# Improving a Nanobody Against UPF0235 Protein HED60_04115, One Mutant at a Time

The target is UPF0235 protein HED60_04115, from Planctomycetota.

Target sequence: MDVKVVPGGSRDQIVGRLGEALKIKVSAPPEGGKANAAVCALLAKTLGVAKRDVQIVAGHSQPNKQVAIRGADSGKIQELLSP

Starting nanobody, numbered sequentially from its first residue: QVQLQESGGGLVMTGGSLRLSCAVSGRTSSLSAVAWFRQAPGKEREFVSGMRFSGGIKYSADSVKDRFTISRDKTKNTVYLQMNSLKPEDTAVYYCAAALPRSELDFDELGDFDYWGQGTQVTVSS

Here is the predicted structure of the unmutated complex.
């Protein structure tokens, strides 16, 4: 799953979609891995999986990231990516 | 044109429950999200709970997330806010809002919402 991370939000939320990527705002600063942890926590909660089952696999230091998600319903993932 | 009308407000004791309703009429199929906001006297209007229709994604403010639940009955074009374990600090006018599709919708940005109801008063007494 591709995500575009936008820092400086008031809360962690999915704010939109860019192509097949989710646009995600986070309140955490980008440094120290806090933004990455916030992205994983938000996706885990949204998809109903454990936080450990959501891992960033590419783009750890970039706004464009790839996220691997174990145990999520594929239909629910497709609904998130639907217009 | 979309019209929003809130109902279900009133006076309730601390610890009590209320369910707010927002009747949505007009060109409702064009909407992409709905949310509840509230405004206490002397304070700015603030986000309470909201829902993006795509994916069924729900958000709530931290102060209410264990107590308030947003839901929608699409067949009745009605949005609900179930408010449990009410506290005096929940006293406010509650507003329903709706948004047309947009490239970015931030539930903390009041300007991202295109339609607003008139509000319903909720008063929580000790």
């Amino acid at each position: 799953m591709d995500v575009k991370v936008v820092p400086g939000g008031s809360r962690d939320q999915i704010v939109g979609r860019l192509g097949e990527a989710l646009k995600i705002k986070v309140s955490a600063p980008p440094e120290g891995g806090k933004a990455n942890a916030a992205v994983c926590a938000l996706l885990a909660k949204t998809l109903g999986v454990a936080k450990r089952d959501v891992q960033i696999v590419a783009g750890h230091s970039q706004p464009n990231k790839q996220v691997a998600i174990r145990g999520a319903d594929s239909g629910k993932i497709q609904e998130l990516l639907s217009p | 044109q979309v019209q929003l009308q809130e109902s279900g407000g009133g006076l309730v004791m601390t610890g009590g429950s209320l369910r707010l309703s927002c009747a949505v009429s007009g060109r409702t199929s064009s909407l992409s999200a709905v949310a509840w906001f509230r405004q206490a006297p002397g304070k700015e209007r603030e986000f309470v709970s909201g829902m993006r229709f795509s994916g069924g994604i729900k958000y709530s403010a931290d102060s209410v997330k264990d107590r308030f639940t947003i839901s929608r009955d699409k067949t009745k074009n009605t949005v609900y806010l179930q408010m449990n374990s009410l506290k005096p600090e929940d006293t406010a006018v509650y507003y329903c809002a709706a948004a047309l599709p947009r490239s970015e919708l931030d539930f903390d940005e009041l300007g991202d919402f295109d339609y607003w109801g008139q509000g319903t008063q909720v008063t929580v007494s000790s």

Every structure and every outcome below is a computed prediction; no binding has been measured in the laboratory.

## 1. Gly55 to Tyr with Phe107 to His

The first mutant carries two swaps. In CDR2, binder Gly55 to Tyr replaces a residue that only grazes target Glu79 and Leu80. In CDR3, Phe107 to His changes a residue whose backbone hydrogen-bonds to target Gln13.

For this binder, the pair is predicted to hinder binding severely, so the starting design remains the incumbent. The model settles on no reliable placement for the mutant, leaving no new contacts to read. One possible cost is that His is more polar than Phe, but the two swaps cannot be separated.

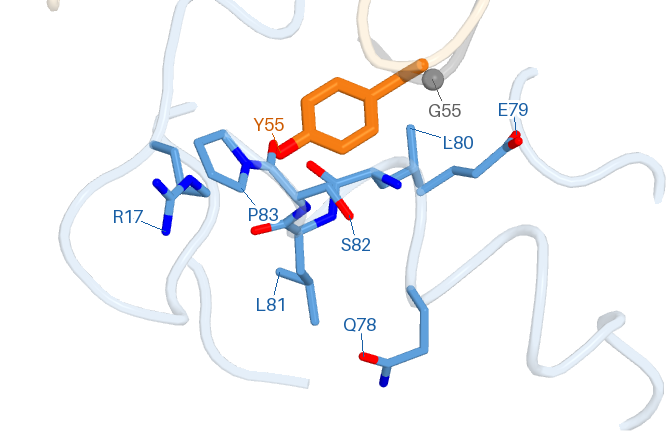
Binder Gly55 to Tyr laid onto the earlier design's pose, near target Glu79 and Leu80, with the old residue gray, the new one orange and the target blue. These views use one predicted model apiece and draw its polar contacts as dashes; a bond that most other predictions lack is treated as absent in the text.

## 2. Ser54 to Pro with Ile57 to Val

Both swaps sit in CDR2. The side chain of binder Ser54 hydrogen-bonds to the backbone of target Glu79, while Ile57 packs against target Ile14 and Leu80.

The predicted effect of Ser54 to Pro and Ile57 to Val on binding is strongly detrimental, and the incumbent stays. Again the mutant has no dependable modelled pose. A likely contributor is that proline's side chain has no polar group with which to replace serine's hydrogen bond; the slightly smaller Val may matter too.

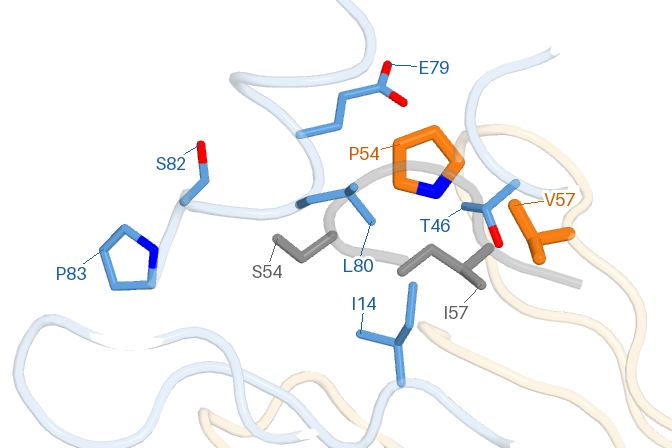
Binder Ser54 to Pro and Ile57 to Val, near target Ile14, Glu79 and Leu80.

## 3. Ile57 to Glu with Asp106 to Glu

Binder Ile57 still packs on target Ile14 and Leu80. In CDR3, Asp106 hydrogen-bonds to target Gln13 and forms a salt bridge with target Lys25. This mutant puts Glu at both positions.

Note on Ile57 to Glu with Asp106 to Glu: predicted binding goes down sharply. The incumbent is unchanged, and the mutant's placement is too uncertain to give contacts. The swap at 57 probably hurts, since it puts a charge where a greasy side chain met greasy neighbors. Glu106 keeps the negative charge but is longer, and its share of the loss is unknown.

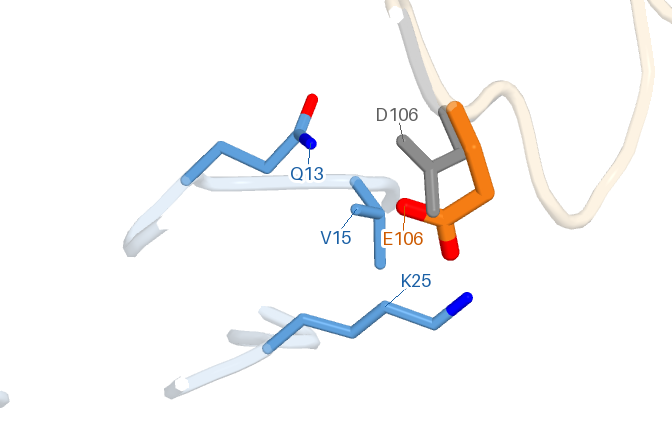
Binder Asp106 to Glu laid onto the earlier design's pose, near target Gln13 and Lys25.

## 4. Arg52 to Lys with Tyr59 to His

Both swaps are in CDR2. The side chain of binder Arg52 hydrogen-bonds to the backbone of target Val15. Tyr59 packs on target Gln13, and its side chain hydrogen-bonds to the backbone of target Ile14.

For this binder, Arg52 to Lys with Tyr59 to His is predicted to help binding, and the mutant becomes the incumbent. Lys52 now reaches the backbone of both Ile14 and Val15, while His59 repeats tyrosine's contacts. Elsewhere, binder Ser103 gains a backbone-to-backbone hydrogen bond with target Arg17, and Phe107 packs on Gln13. The extra bond from Lys52 may contribute, though the gain belongs to the pair.

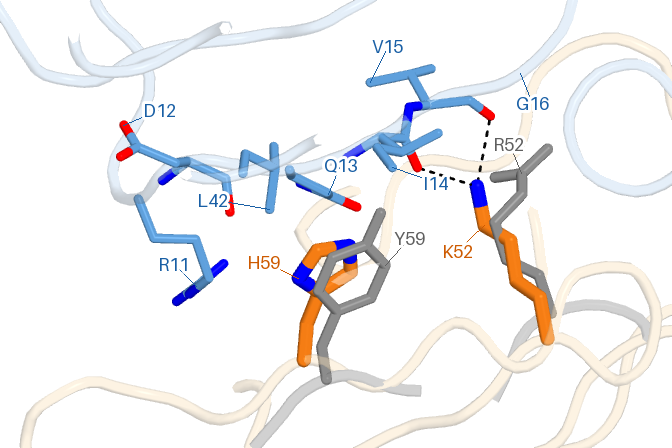
Binder Arg52 to Lys and Tyr59 to His, near target Gln13, Ile14 and Val15.

## 5. Glu104 to Tyr with Leu105 to Phe

These are neighbors in CDR3. Binder Glu104 packs on target Val15 and Lys23 and forms a salt bridge with Lys23. Leu105 pairs backbone to backbone with target Val15.

The predicted effect of Glu104 to Tyr and Leu105 to Phe on binding is heavily detrimental, so the incumbent holds its place. No trustworthy pose emerges. Tyr is much bulkier than Glu, which may be hard to accommodate at 104, but Phe105 could equally be responsible.

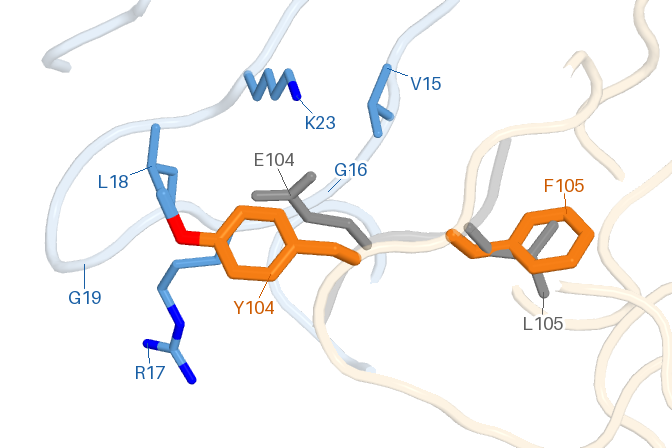
Binder Glu104 to Tyr and Leu105 to Phe, near target Val15 and Lys23.

## 6. Ser103 to Trp with Glu104 to Gln

Binder Ser103 contributes its backbone hydrogen bond with target Arg17. Beside it, Glu104 still packs on target Val15 and Lys23 and holds the salt bridge to Lys23.

Note on Ser103 to Trp with Glu104 to Gln: predicted binding goes up, and this mutant takes over as the incumbent. Trp103 keeps the backbone bond and adds packing on target Arg17 and Pro83. Gln104 gives up the salt bridge but still packs on Val15, and its side chain hydrogen-bonds to Lys23 and to the backbone of Arg17. Binder Gly55 also gains a backbone hydrogen bond to Glu79. The large aromatic surface of Trp plausibly helps, alongside the new bonds at 104.

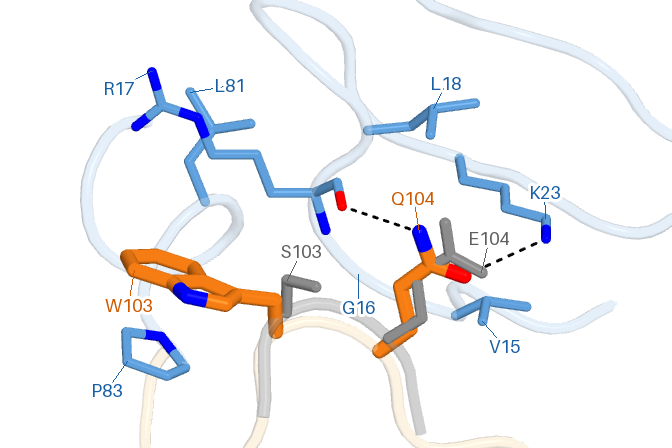
Binder Ser103 to Trp and Glu104 to Gln, near target Val15, Arg17, Lys23 and Pro83.

## 7. Gly55 to Met with His59 to Tyr

In CDR2, binder Gly55 now offers its backbone hydrogen bond to target Glu79. His59 packs on target Gln13 and Leu42 and hydrogen-bonds through its side chain to the backbone of Ile14. The second swap restores the starting residue at 59.

For this binder, Gly55 to Met with His59 to Tyr is predicted to help binding, giving a new incumbent. Met55 packs on target Lys76, Glu79 and Leu80; Tyr59 packs on Arg11 and Gln13 and keeps the Ile14 bond. Ile57 shifts from Ile14 and Leu80 to Thr46, Ser60 gains a backbone bond to Arg11, and Asp108 trades its salt bridge with Arg11 for a bond to the backbone of Ser10. Met's added nonpolar surface is one likely benefit.

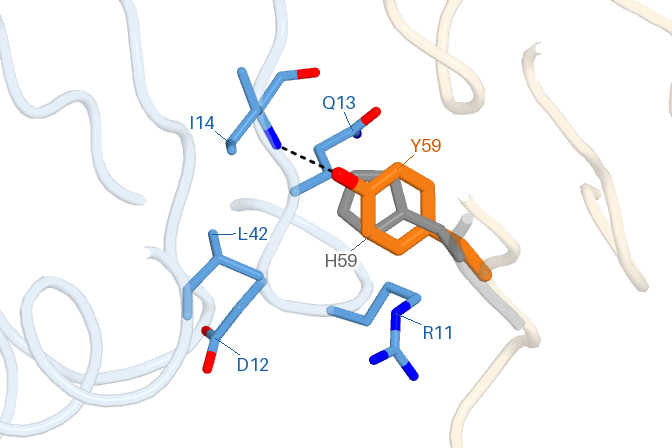
Binder His59 to Tyr, near target Arg11, Gln13, Ile14 and Leu42.

## 8. Ile57 to Glu with Tyr59 to Phe

Binder Ile57 now packs on target Thr46. Tyr59 packs on target Arg11 and Gln13, with its side chain bonded to the backbone of Ile14.

The predicted effect of Ile57 to Glu and Tyr59 to Phe on binding is strongly detrimental; the incumbent stays. Glu57 still touches Thr46, and Phe59 still packs on Arg11 and Gln13, but the bond to Ile14 is gone. Phe lacks tyrosine's hydroxyl, so that loss is expected and may explain part of the drop. Contacts from Ser54 to Glu79, Gln104 to Lys23 and Asp108 to Gln13 also disappear.

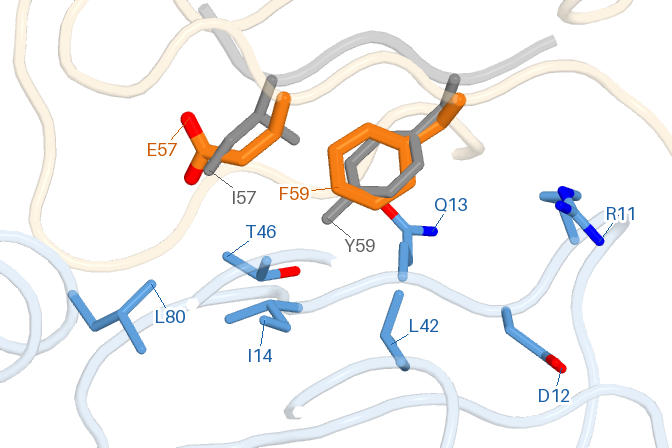
Binder Ile57 to Glu and Tyr59 to Phe, near target Arg11, Gln13, Ile14 and Thr46.

## 9. Ser54 to Thr with Asp106 to Ile

Binder Ser54 packs on target Glu79. Asp106 keeps its hydrogen bond to target Gln13 and its salt bridge with Lys25.

Note on Ser54 to Thr with Asp106 to Ile: predicted binding goes down by a wide margin, leaving the incumbent in place. Thr54 still packs on Glu79. Ile106 packs on Val15 and Lys25 but makes neither polar contact. An uncharged side chain cannot form a salt bridge with Lys25, a probable reason for much of the loss. Asp108 also loses its bonds to Ser10.

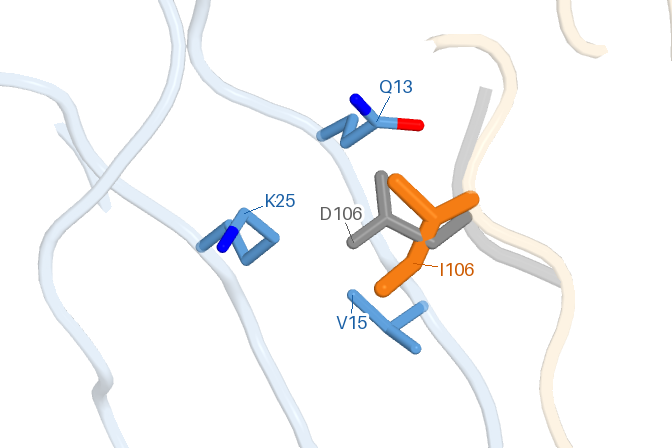
Binder Asp106 to Ile, near target Gln13, Val15 and Lys25.

## 10. Gln104 to Trp with Asp106 to Glu

Binder Gln104 packs on target Val15 and hydrogen-bonds to Lys23 and the backbone of Arg17. Asp106 engages target Gln13 and Lys25 as before.

For this binder, Gln104 to Trp with Asp106 to Glu is predicted to hinder binding greatly, and the incumbent survives. The mutant's pose cannot be relied on. Trp's bulk at 104 may be a problem, as it may have been for Tyr there. Glu106 retains the charge, so charge loss cannot be the explanation at that position.

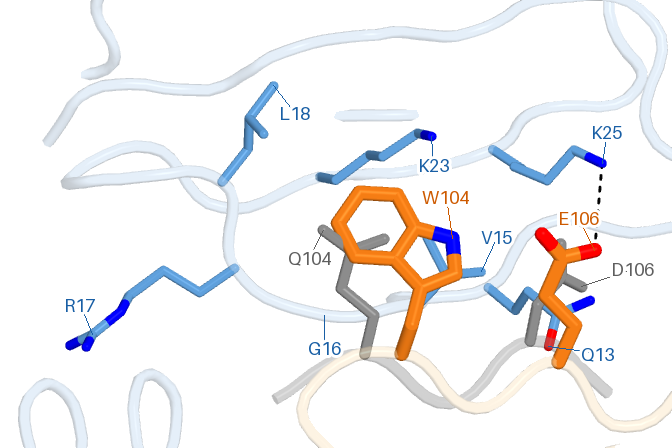
Binder Gln104 to Trp and Asp106 to Glu, near target Val15, Arg17, Lys23 and Lys25.

## 11. Met55 to Gln with Asp106 to Leu

Binder Met55 packs on target Lys76, Glu79 and Leu80. Asp106 still has its hydrogen bond to target Gln13 and salt bridge with Lys25.

The predicted effect of Met55 to Gln and Asp106 to Leu on binding is markedly detrimental, so nothing is carried forward. The model offers no firm placement. Leu, like Ile, has no charge to offer Lys25, which probably costs something; the more polar Gln55 may add to it.

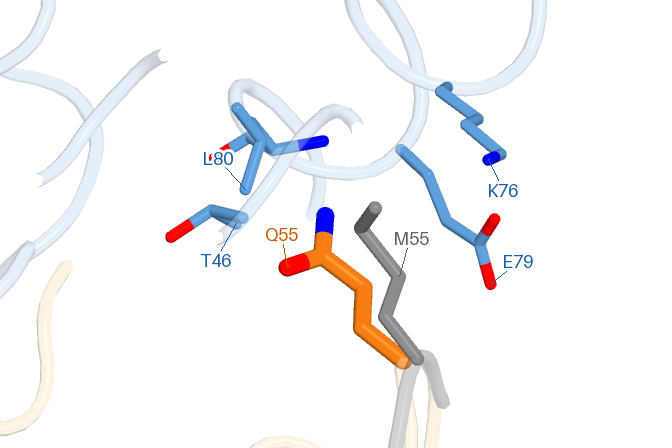
Binder Met55 to Gln laid onto the earlier design's pose, near target Lys76, Glu79 and Leu80.

## 12. Ser54 to Asn with Trp103 to Ser

Binder Ser54 packs on target Glu79. Trp103 pairs with the backbone of target Arg17 and packs on Arg17, Ser82 and Pro83.

Note on Ser54 to Asn with Trp103 to Ser: predicted binding goes down, though less drastically than in the other losing mutants so far. The incumbent remains. Asn54 even gains a side-chain bond to the backbone of Glu79. Ser103 keeps the backbone pairing but loses all the packing, and its small size is the likely weakness.

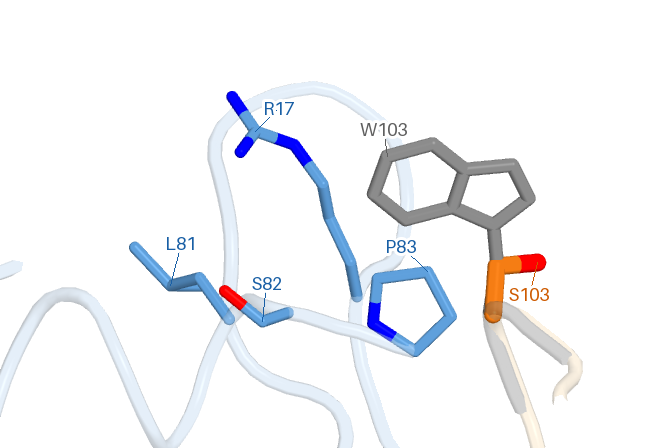
Binder Trp103 to Ser, near target Arg17, Ser82 and Pro83.

## 13. Tyr59 to Gln with Asp106 to Trp

Binder Tyr59 packs on target Arg11 and Gln13 and bonds to the backbone of Ile14. Asp106 again supplies the contacts to target Gln13 and Lys25.

For this binder, Tyr59 to Gln with Asp106 to Trp is predicted to hinder binding severely; the incumbent is kept. No confident contacts can be assigned. Trp cannot replace aspartate's negative charge opposite Lys25, a plausible factor, while Gln59 gives up an aromatic ring.

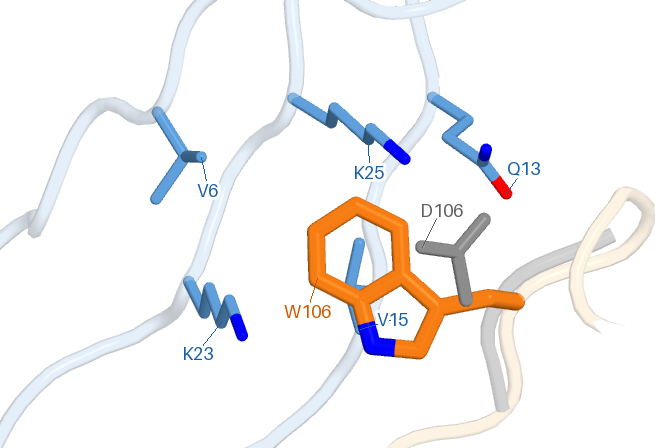
Binder Asp106 to Trp laid onto the earlier design's pose, near target Gln13, Val15 and Lys25.

## 14. Tyr59 to Leu with Leu105 to Pro

Tyr59 has the same contacts with target Arg11, Gln13 and Ile14. Binder Leu105 pairs backbone to backbone with target Val15.

The predicted effect of Tyr59 to Leu and Leu105 to Pro on binding is severely detrimental, and the incumbent stands. The interface is not confidently modelled. Leu has no polar group to make tyrosine's bond to Ile14, which may contribute, but proline's effect at 105 cannot be separated from it.

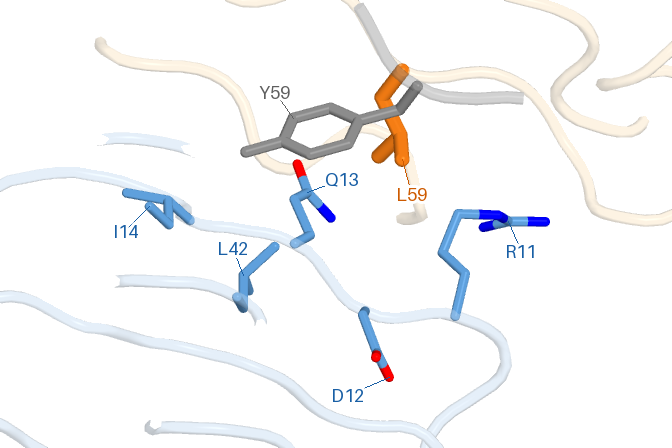
Binder Tyr59 to Leu, near target Arg11, Gln13 and Ile14.

## 15. Ser54 to Tyr with Gln104 to Glu

Binder Ser54 packs on target Glu79. Gln104 packs on target Val15 and bonds to Lys23 and the backbone of Arg17. The second swap brings back the starting residue at 104.

Note on Ser54 to Tyr with Gln104 to Glu: predicted binding goes down steeply, and the incumbent is retained. Tyr54 still packs on Glu79. Glu104 keeps Val15 and regains the salt bridge with Lys23, but loses the bond to Arg17. These contacts do not account for so large a drop.

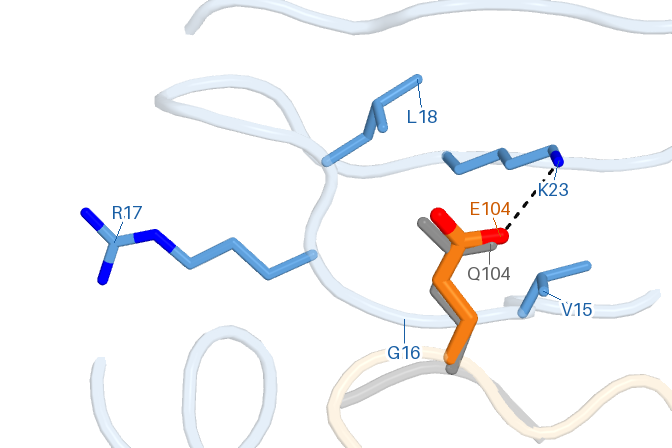
Binder Gln104 to Glu, near target Val15, Arg17 and Lys23.

## 16. Ser54 to Arg with Trp103 to Tyr

Binder Ser54 packs on target Glu79, and Trp103 packs on target Arg17, Ser82 and Pro83 while pairing with the backbone of Arg17.

For this binder, Ser54 to Arg with Trp103 to Tyr is predicted to help binding, and the mutant becomes the incumbent. Arg54 packs on Glu79 and adds a side-chain bond to the backbone of Pro83. Tyr103 preserves every contact Trp made, though Gln104 loses its bond to Lys23. Arginine's positive charge plausibly suits the neighborhood of negative Glu79.

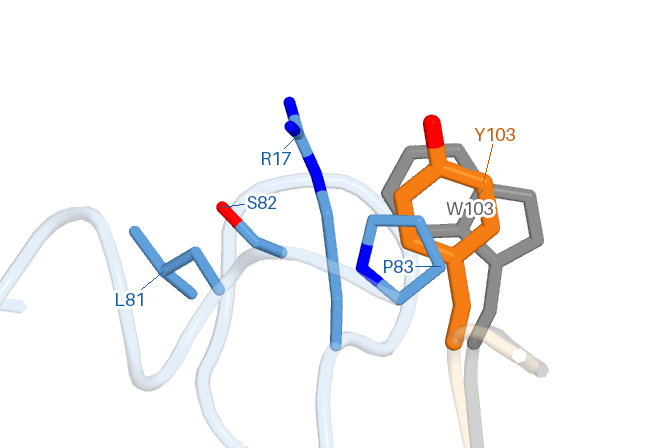
Binder Trp103 to Tyr, near target Arg17, Ser82 and Pro83.

## The best design

This last mutant is the overall best, predicted to bind far better than the start. It differs by Arg52 to Lys, Ser54 to Arg, Gly55 to Met, Ser103 to Tyr and Glu104 to Gln; position 59 is back to Tyr.

Final sequence: QVQLQESGGGLVMTGGSLRLSCAVSGRTSSLSAVAWFRQAPGKEREFVSGMKFRMGIKYSADSVKDRFTISRDKTKNTVYLQMNSLKPEDTAVYYCAAALPRYQLDFDELGDFDYWGQGTQVTVSS

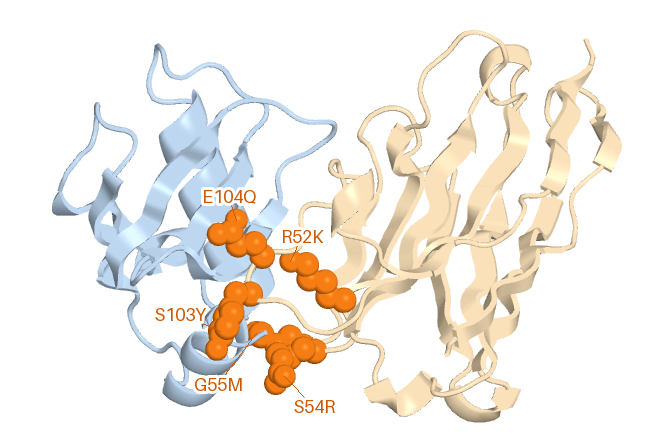
The whole final complex, target pale blue and binder pale orange, with the side chains that differ from the start as orange spheres.

## What this target wants from a binder

The predictions favor a CDR2 that combines nonpolar, aromatic and positively charged side chains. Met at 55 covers target Lys76, Glu79 and Leu80; the mutants with Tyr or Gln there fare badly, though always with a second swap. Arg at 54 suits the area around Glu79 and Pro83, while Pro, Thr, Asn and Tyr all appear in losing pairs. Lys at 52 reaches the backbone of Ile14 and Val15. Ile is best kept at 57, where Glu loses twice and Val once. Position 59 favors a ring that can also hydrogen-bond to Ile14: Tyr and His both appear in winning pairs, whereas Phe, Gln and Leu do not.

In CDR3, 103 favors a large aromatic side chain against Arg17, Ser82 and Pro83. Gln fits at 104; Tyr, Trp and a return to Glu all coincide with large losses. Asp at 106 looks the least replaceable, facing Gln13 and Lys25: Glu, Ile, Leu and Trp all fail there, so charge alone seems not to be enough. Leu105 and Phe107 contribute backbone bonds to Val15 and Gln13, and the few swaps tried there also lose. Asp108, never varied, contacts Ser10, Gln13 and Lys25 in the final model and is reasonable to keep.

The things to avoid, then, are charge at 57, bulky rings at 104, and any replacement of Asp106. Because every mutant carries two swaps, each lesson is a lead to test singly, not a settled rule.